# Fitting a minibinder to a TonB family protein

An exposed protein strand offers backbone hydrogen bonds that water already satisfies. A binder must replace that water while accommodating the greasy and charged side chains nearby. Here the problem is posed by a TonB family protein, and the candidate is a 64-residue minibinder that meets it with two strands and a helix.

Target sequence: MDLIAASLLLQAATASLPGEVAEARWKRVPSAYERALAYPSQASKTRTAGQATLKCKINDIGAPAHCSVHSEAPAGYGFGKALMSLRSKMRFHAPKAGEDPWVLIAVRFDPDPRKALLIH

Starting binder sequence: MIEIFAFKFLDGDKVILYPADKPEGMSPEEYLRQIREMMEEFAEVYEEFRREREEEEEEEEEEA

Computed backbone of the complex, before any changes:
Amino acid sequence: MDLIAASLLLQAATASLPGEVAEARWKRVPSAYERALAYPSQASKTRTAGQATLKCKINDIGAPAHCSVHSEAPAGYGFGKALMSLRSKMRFHAPKAGEDPWVLIAVRFDPDPRKALLIH
Amino acid sequence: MIEIFAFKFLDGDKVILYPADKPEGMSPEEYLRQIREMMEEFAEVYEEFRREREEEEEEEEEEA
Repeated sequence: MDLIAASLLLQAATASLPGEVAEARWKRVPSAYERALAYPSQASKTRTAGQATLKCKINDIGAPAHCSVHSEAPAGYGFGKALMSLRSKMRFHAPKAGEDPWVLIAVRFDPDPRKALLIH
Repeated sequence: MIEIFAFKFLDGDKVILYPADKPEGMSPEEYLRQIREMMEEFAEVYEEFRREREEEEEEEEEEA
């Protein structure tokens, strides 16, 4: 009873989130293992967390195309390049006719090695 | 912690956030908190993205 009721409450709470949240847009998400492999070696050696964003046009098969690094922080570790390398591991539902096909993709790189080992 | 998302703007002014996953075992309250933190943390980045898209759409219309 309590586990089933908790699951139903979780779904209702998610549906009432502020702003616009749409969880179903992704068709393929880079795995935790794939993201760990992309982690820049210099940042991994110093356990430096980072983030990056990638501007892509989603094509008619849902693949990111025409991608460019939009931002990265901190600079100098290659987080933008790492995110770019992950674009082939991403798929979205294709844009509908008339829909703006551009998205901004964001990734946080967490240096905790226990998470990388456990997530795979 | 939510590590991967996408942002998209619908016609006009709506921001759509697409979290890639809901982490296993995360409470609904923690999930909502992380969504709000993401919106706040990336606010400047996605506003810049929005301005760029508006300019690009104007250029595309002029070329058409």

All structures and binding effects described here are computed predictions, not experimental findings. Every substitution is in the binder, and each design is built from and compared with the current lead, initially the starting sequence.

## p.Ala6Ile/p.Arg53Gln/p.Glu60Asp

Ala6, on the binder's first strand, rests against target Trp26, Phe92 and Ile105. On the helix, Arg53 pairs with target Asp100 and touches Trp102, while Glu60 has no lasting contact. Does this design attach better?

No, it is predicted to attach far less well, with no reliable placement on the target. Losing the salt bridge or introducing a β-branched side chain could each contribute.

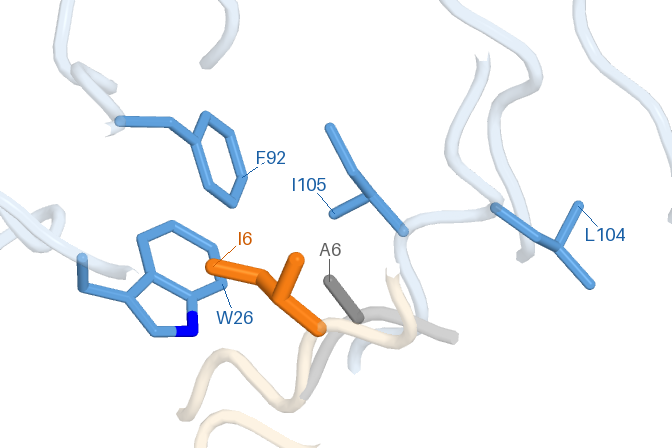
The p.Ala6Ile site, with the old side chain gray, the new one orange, and target Trp26, Phe92, Leu104 and Ile105 blue. Only one of the repeated predictions is pictured each time, with dashes for its possible hydrogen bonds; some don't hold up in repeat predictions, and the text doesn't count them.

## p.Val15Ile/p.Glu57Asp

Second-strand Val15 grazes target Glu20, and helical Glu57 lies near the similarly charged target Asp100. What do these conservative substitutions do to affinity?

They lower predicted affinity and leave the bound arrangement uncertain. The original contacts do not explain why.

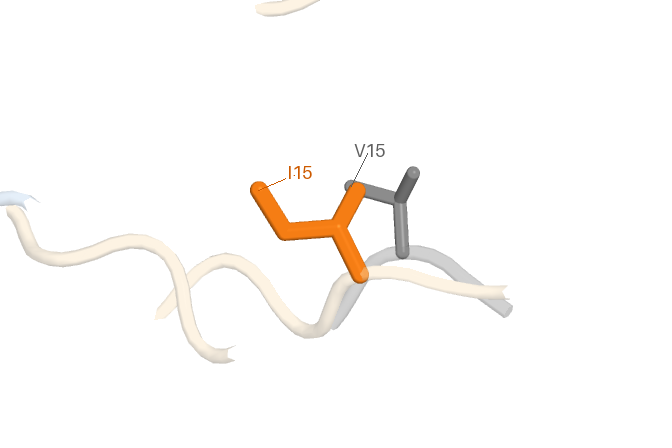
The p.Val15Ile site, with no target residue close enough to draw.

## p.Phe9Leu/p.Glu56Tyr

First-strand Phe9 brushes target Asp100, while helical Glu56 forms a salt bridge with target Lys55. Does the design gain or lose affinity?

It loses predicted affinity, and no convincing complex emerges. Neutral tyrosine cannot keep the salt bridge, a plausible cost, though the leucine may also matter.

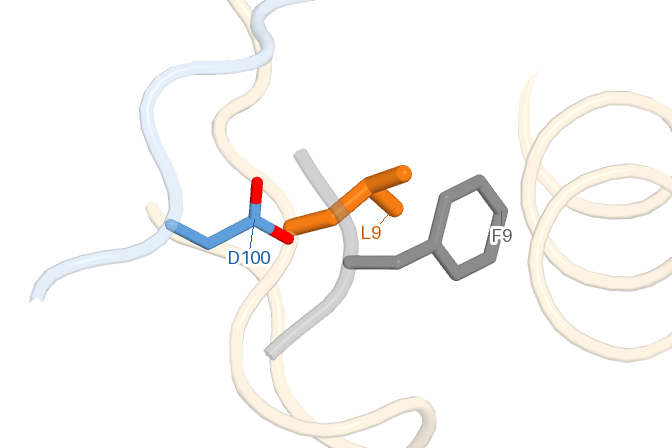
The p.Phe9Leu substitution beside target Asp100.

## p.Met1Tyr/p.Glu52Arg

The binder's terminal Met1 lightly contacts target Arg108 and Lys115. Its helical Glu52 pairs with target Lys55 and hydrogen-bonds to His70. Is attachment better after these substitutions?

No, modelled attachment is much weaker, and the new contacts cannot be trusted. Arginine beside the target's lysine suggests repulsion, although the tyrosine's effect cannot be separated out.

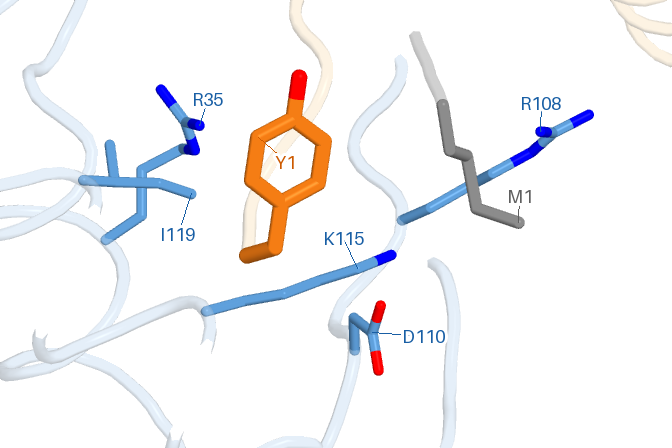
The p.Met1Tyr site with target Arg35, Arg108, Asp110 and Lys115.

## p.Phe7Asn

Phe7, in the binder's first strand, both packs against target Leu104 and hydrogen-bonds to it, backbone to backbone. What does asparagine do to affinity?

It lowers computed affinity, leaving the binder's position unresolved. Asparagine has the same backbone groups, so the likelier causes are lost hydrophobic surface and its weaker preference for strands.

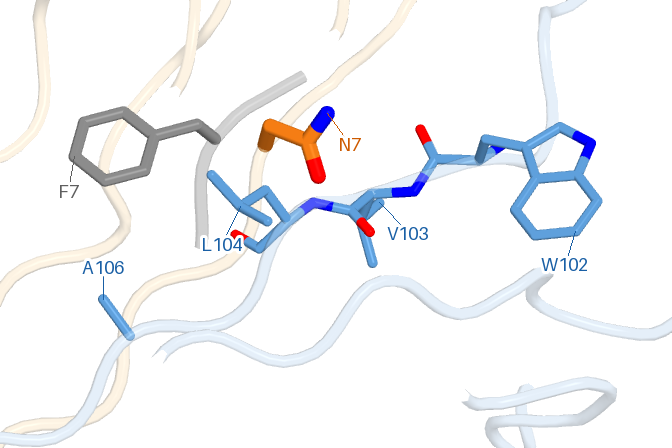
The p.Phe7Asn substitution near target Trp102, Val103, Leu104 and Ala106.

## p.Val45Lys/p.Glu56His

Along the binder's helix, Val45 sits against target Thr53 and Glu56 pairs with target Lys55. Is affinity gained or lost?

The prediction is a loss, without a dependable bound structure. Lysine puts a long, charged group at a compact packing site, and histidine gives up the negative charge; either could be responsible.

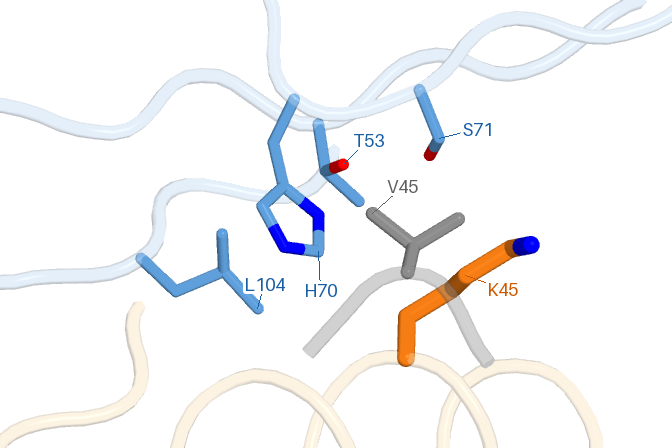
The p.Val45Lys site with target Thr53, His70, Ser71 and Leu104.

## p.Glu3Asp/p.Met26Ile/p.Glu52Arg

First-strand Glu3 pairs with target Arg35, bonds to Arg108 through the backbone and lies near Asp110. Binder Met26, in a loop, has no persistent partner, while Glu52 engages target Lys55 and His70. Does this combination attach better?

No, it is expected to attach less well, and its placement is unclear. Charge reversal at 52 is again a suspect, as is aspartate's shorter reach.

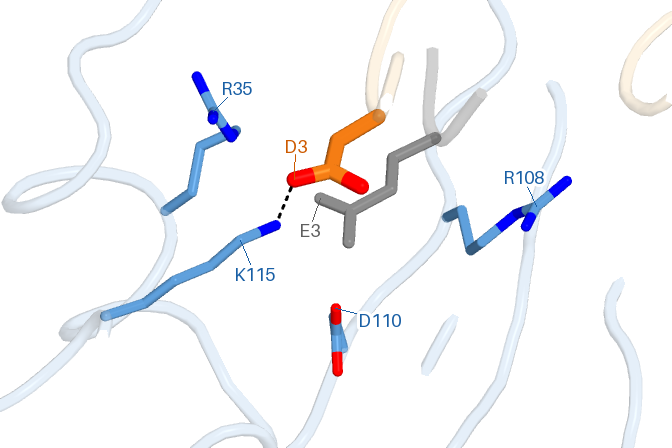
The p.Glu3Asp substitution among target Arg35, Arg108, Asp110 and Lys115.

## p.Arg36Asn/p.Glu56Lys

On the helix, Arg36 makes no consistent contact, whereas Glu56 attracts target Lys55. What happens to affinity when both change?

Predicted affinity falls sharply, and no clear binding mode remains. Lysine facing lysine probably turns attraction into repulsion, and asparagine may also weaken the helix.

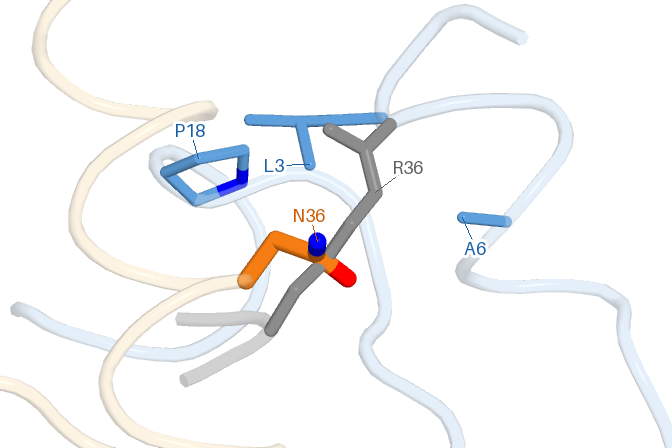
The p.Arg36Asn site with target Leu3, Ala6 and Pro18.

## p.Phe9Leu/p.Tyr18Asp/p.Phe49Trp

Binder Phe9 skims target Asp100. Second-strand Tyr18 lies against target Ala22 and Arg25, its backbone bonding to Trp26. Helical Phe49 nestles among target Lys55, Trp102, Val103 and Leu104. Does affinity rise or fall?

It falls steeply in the prediction, with no trustworthy complex. Aspartate may sacrifice the tyrosine's packing and tryptophan may overfill its site, but neither is tested alone.

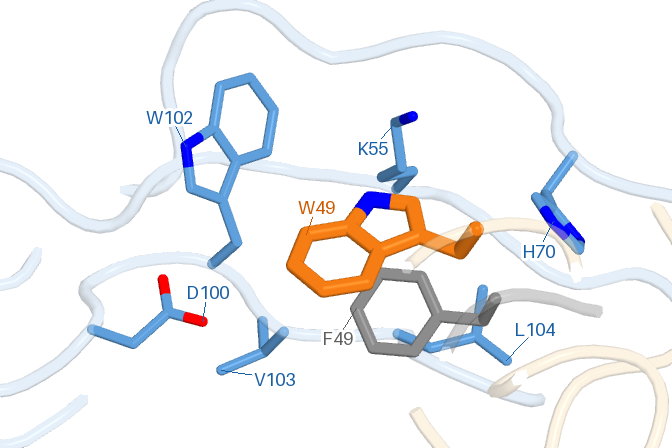
The p.Phe49Trp substitution among target Lys55, Trp102, Val103 and Leu104.

## p.Glu52Lys

Binder Glu52, the partner of target Lys55 and His70, now changes by itself. Does lysine make the binder attach better?

No, modelled attachment weakens and the geometry becomes uncertain. Together with both arginine designs, this suggests that a positive charge is poorly suited to facing target Lys55.

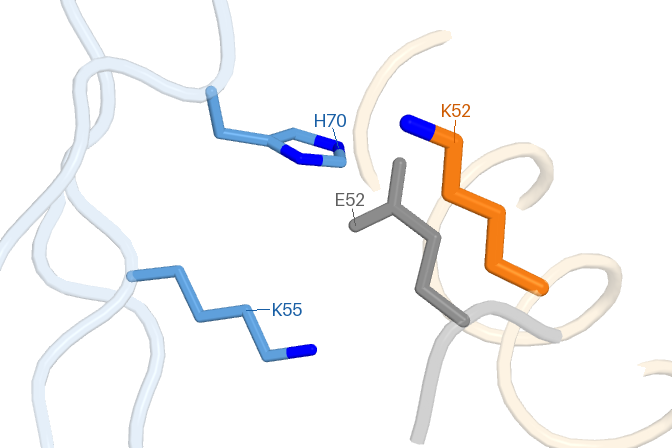
The p.Glu52Lys substitution beside target Lys55 and His70.

## p.Phe42Leu

From the binder's helix, Phe42 covers target Gln51, Thr53 and Ala106. What does leucine do to affinity?

It greatly lowers computed affinity, and the binder finds no well-defined position. Hydrophobicity alone seems insufficient: a broad, flat ring probably covers this strand surface better than leucine's branched tip.

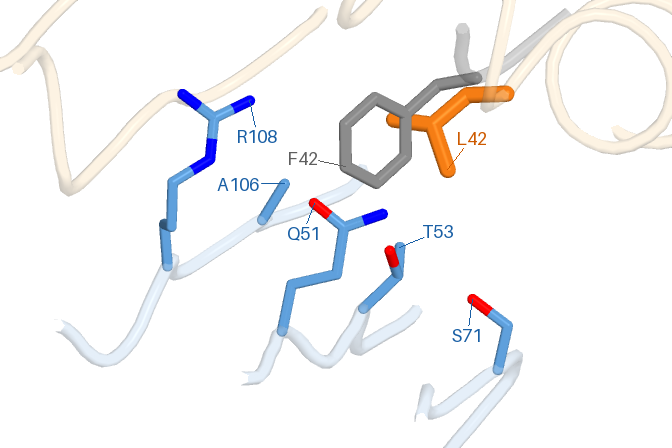
The p.Phe42Leu site with target Gln51, Thr53 and Ala106.

## p.Lys8Ala/p.Arg53Gln

First-strand Lys8, though near the positive target Arg25, pairs with target Glu99, touches Val103 and bonds to the Asp100 backbone. Binder Arg53 engages target Asp100 and Trp102. Does this design gain or lose affinity?

It loses heavily in predicted affinity, with its contacts unresolved. Removing both positive partners of the target's acidic loop is the likely reason.

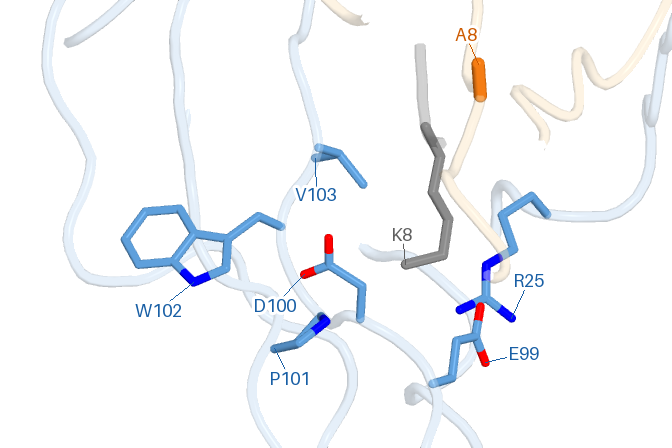
The p.Lys8Ala site with target Arg25, Glu99, Asp100 and Val103.

## p.Phe9Tyr/p.Tyr46Leu

Binder Phe9 only just reaches target Asp100, and helical Tyr46 makes glancing contact with target Leu104. Does the binder attach better with these substitutions?

Yes, it is predicted to attach better and becomes the current lead. Tyr9 brushes target Asp100 and Trp102, while Leu46 still grazes target Leu104. Binder Phe7 takes over from Phe5 in packing against target Ala106, and binder Glu41 meets target Gln51. These small changes do not clearly explain the gain.

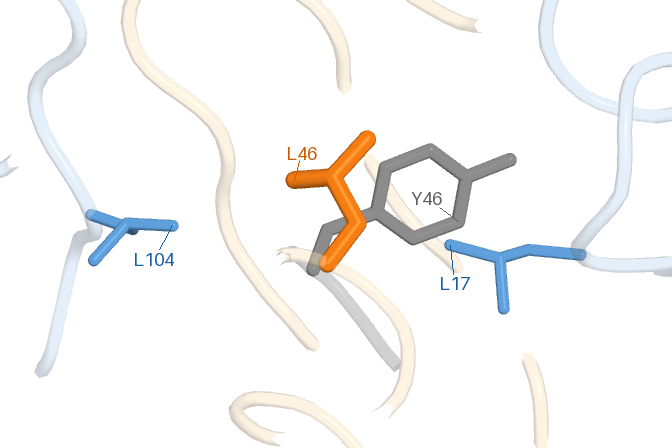
The p.Tyr46Leu substitution near target Leu17 and Leu104.

## p.Met1Ser

In the current lead, Met1 leans on target Arg108. What does serine do to affinity?

It raises predicted affinity and is carried forward. The binder shifts, with Ser1 touching target Ala116 and bonding to Asp110, backbone to backbone. Binder Ile2 gains contacts with target Arg35 and Tyr39, although Glu3 loses its salt bridge to target Arg35 and Glu41 leaves target Gln51. A small side chain may let the strand's end pair more closely, consistent with the poor showing of the design carrying tyrosine here.

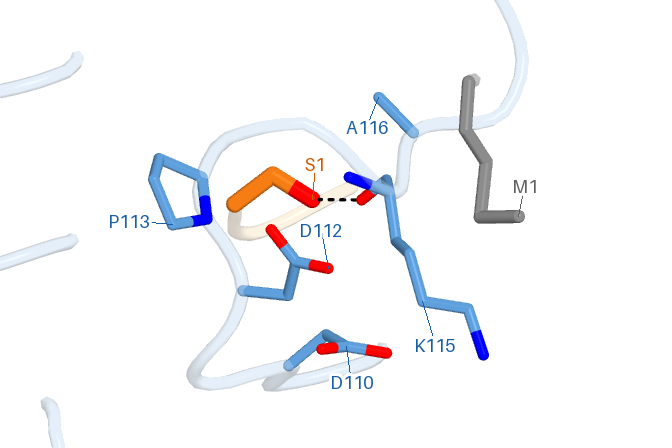
The p.Met1Ser site with target Asp110, Pro113 and Ala116.

## p.Lys14Arg/p.Met39Phe

Neither second-strand Lys14 nor helical Met39 holds a stable target contact in the current lead. Is affinity gained or lost by replacing them?

Computed affinity is gained, and both substitutions stay. Arg14 forms a salt bridge with target Glu20, and Phe39 lies against target Pro18 and Gly19. Elsewhere, some packing is gained, including binder Leu32 against target Ala13, and some is lost. Gripping one target loop with both a charge and a ring plausibly helps, though their shares are unknown.

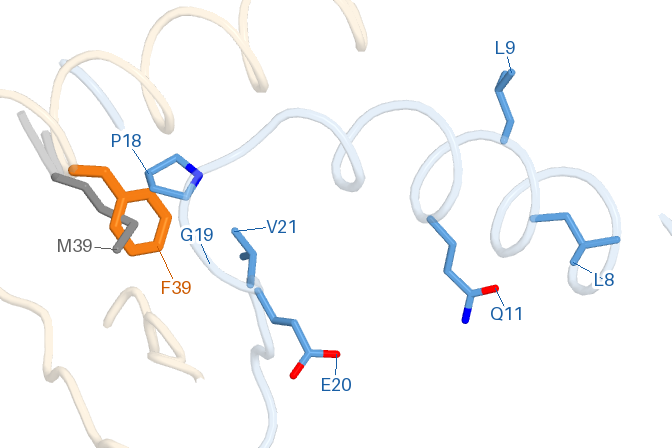
The p.Met39Phe substitution beside target Pro18, Gly19, Glu20 and Val21.

## p.Glu3Asp/p.Arg36Lys

Besides its backbone bond to target Arg108, binder Glu3 now touches target Ala116 and Leu117 and hydrogen-bonds to the backbones of Leu117 and Leu118. Binder Arg36 bonds to target Ser16 and touches Leu17. Do these charge-preserving substitutions improve attachment?

No, predicted attachment is weaker, so the current lead stands. Asp3 keeps only the backbone bond to target Arg108, and Lys36 only the contact with target Leu17. Reach and hydrogen-bond geometry apparently matter even when charge is unchanged.

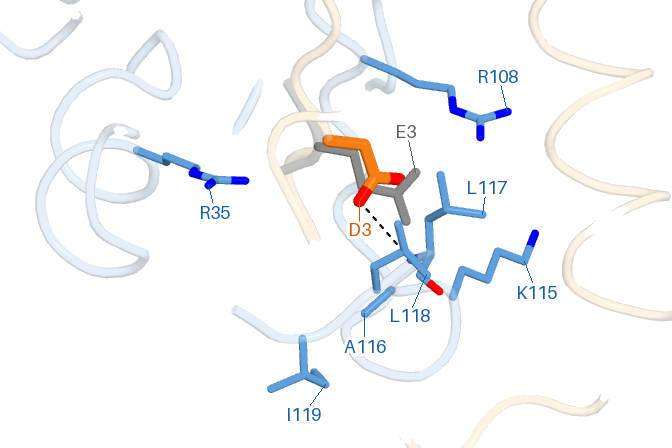
The p.Glu3Asp site with target Arg108, Ala116, Leu117 and Leu118.

## p.Ile4Leu/p.Ala6Leu/p.Met38Ile

First-strand Ile4 contacts target Trp26, Pro30, Arg35 and Val107. Binder Ala6 touches target Trp26 and Phe92, and helical Met38 meets target Arg108. What does this trio do to affinity?

It raises modelled affinity and becomes the current lead. Leu4 keeps the same partners, Leu6 adds target Arg25, Val103 and Ile105, and Ile38 contacts target Leu117 instead. Fuller packing at 6 is a plausible contributor. The earlier isoleucine there branches closer to the backbone and came with other substitutions, which may explain the contrast.

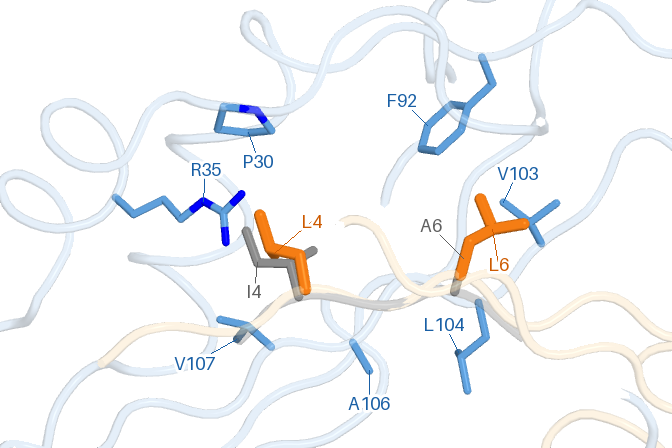
The p.Ile4Leu/p.Ala6Leu sites with target Pro30, Arg35, Phe92, Val103 and Val107.

## p.Glu3Gln/p.Phe5His/p.Leu6Tyr

Binder Glu3 now has a salt bridge to target Arg108 alongside its other contacts. Binder Phe5 shares a backbone bond with target Ala106 and packs against it and Arg108, while Leu6 fills the pocket around target Trp26 and Phe92. Does this design gain or lose affinity?

It suffers a large predicted loss and is not kept. The binder shifts, none of the new residues holds a lasting contact, and Ser1 loses its bond to target Asp110. Crowding by tyrosine, poorer packing by histidine or the missing charge could each unseat the strand.

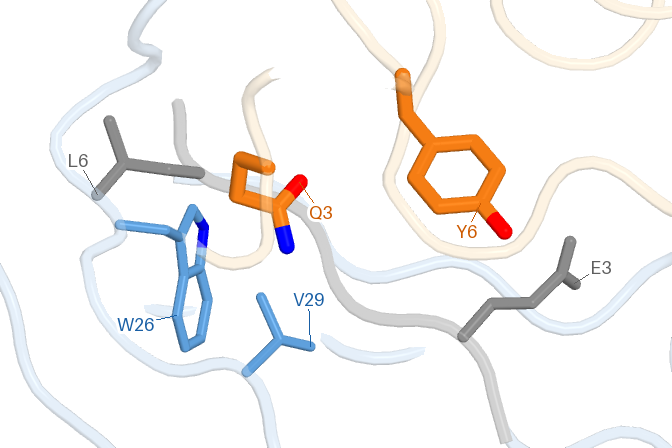
The p.Glu3Gln/p.Leu6Tyr sites with target Trp26 and Val29.

## What this target wants from a binder

The best design overall is p.Met1Ser/p.Ile4Leu/p.Ala6Leu/p.Phe9Tyr/p.Lys14Arg/p.Met38Ile/p.Met39Phe/p.Tyr46Leu. It is predicted to bind far better than the starting binder, with a confidently modelled interface.

Final binder sequence: SIELFLFKYLDGDRVILYPADKPEGMSPEEYLRQIREIFEEFAEVLEEFRREREEEEEEEEEEA

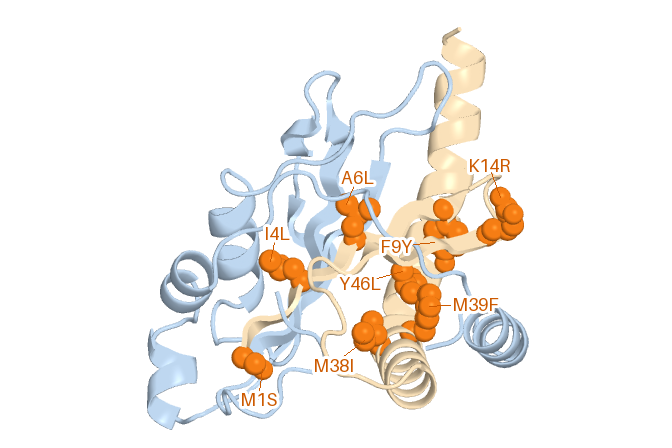
The final complex, with the target pale blue, the binder pale orange and the substituted side chains as orange spheres.

The predictions favor a first strand paired with the backbones of target Leu104, Ala106, Arg108 and Asp110. On that binder strand they prefer a small serine at 1, glutamate's reach at 3, aliphatic packing at 4 and 6, and phenylalanine at 7. The second strand pairs with target Glu20 and Ala22, supported by binder Arg14, Tyr18 and helical Phe39.

On the helix, they favor phenylalanine at 42 and, less certainly, at 49. They also favor complementary charges: binder Glu52 and Glu56 facing target Lys55, and binder Lys8 and Arg53 facing target Glu99 and Asp100.

Only positions 1, 7, 42 and 52 are tested alone, so the other preferences are more tentative. On this evidence, the things to avoid are positive charges opposite target Lys55, stripping the acidic loop of its partners, removing well-packed rings, and shortening side chains whose hydrogen bonds depend on their reach.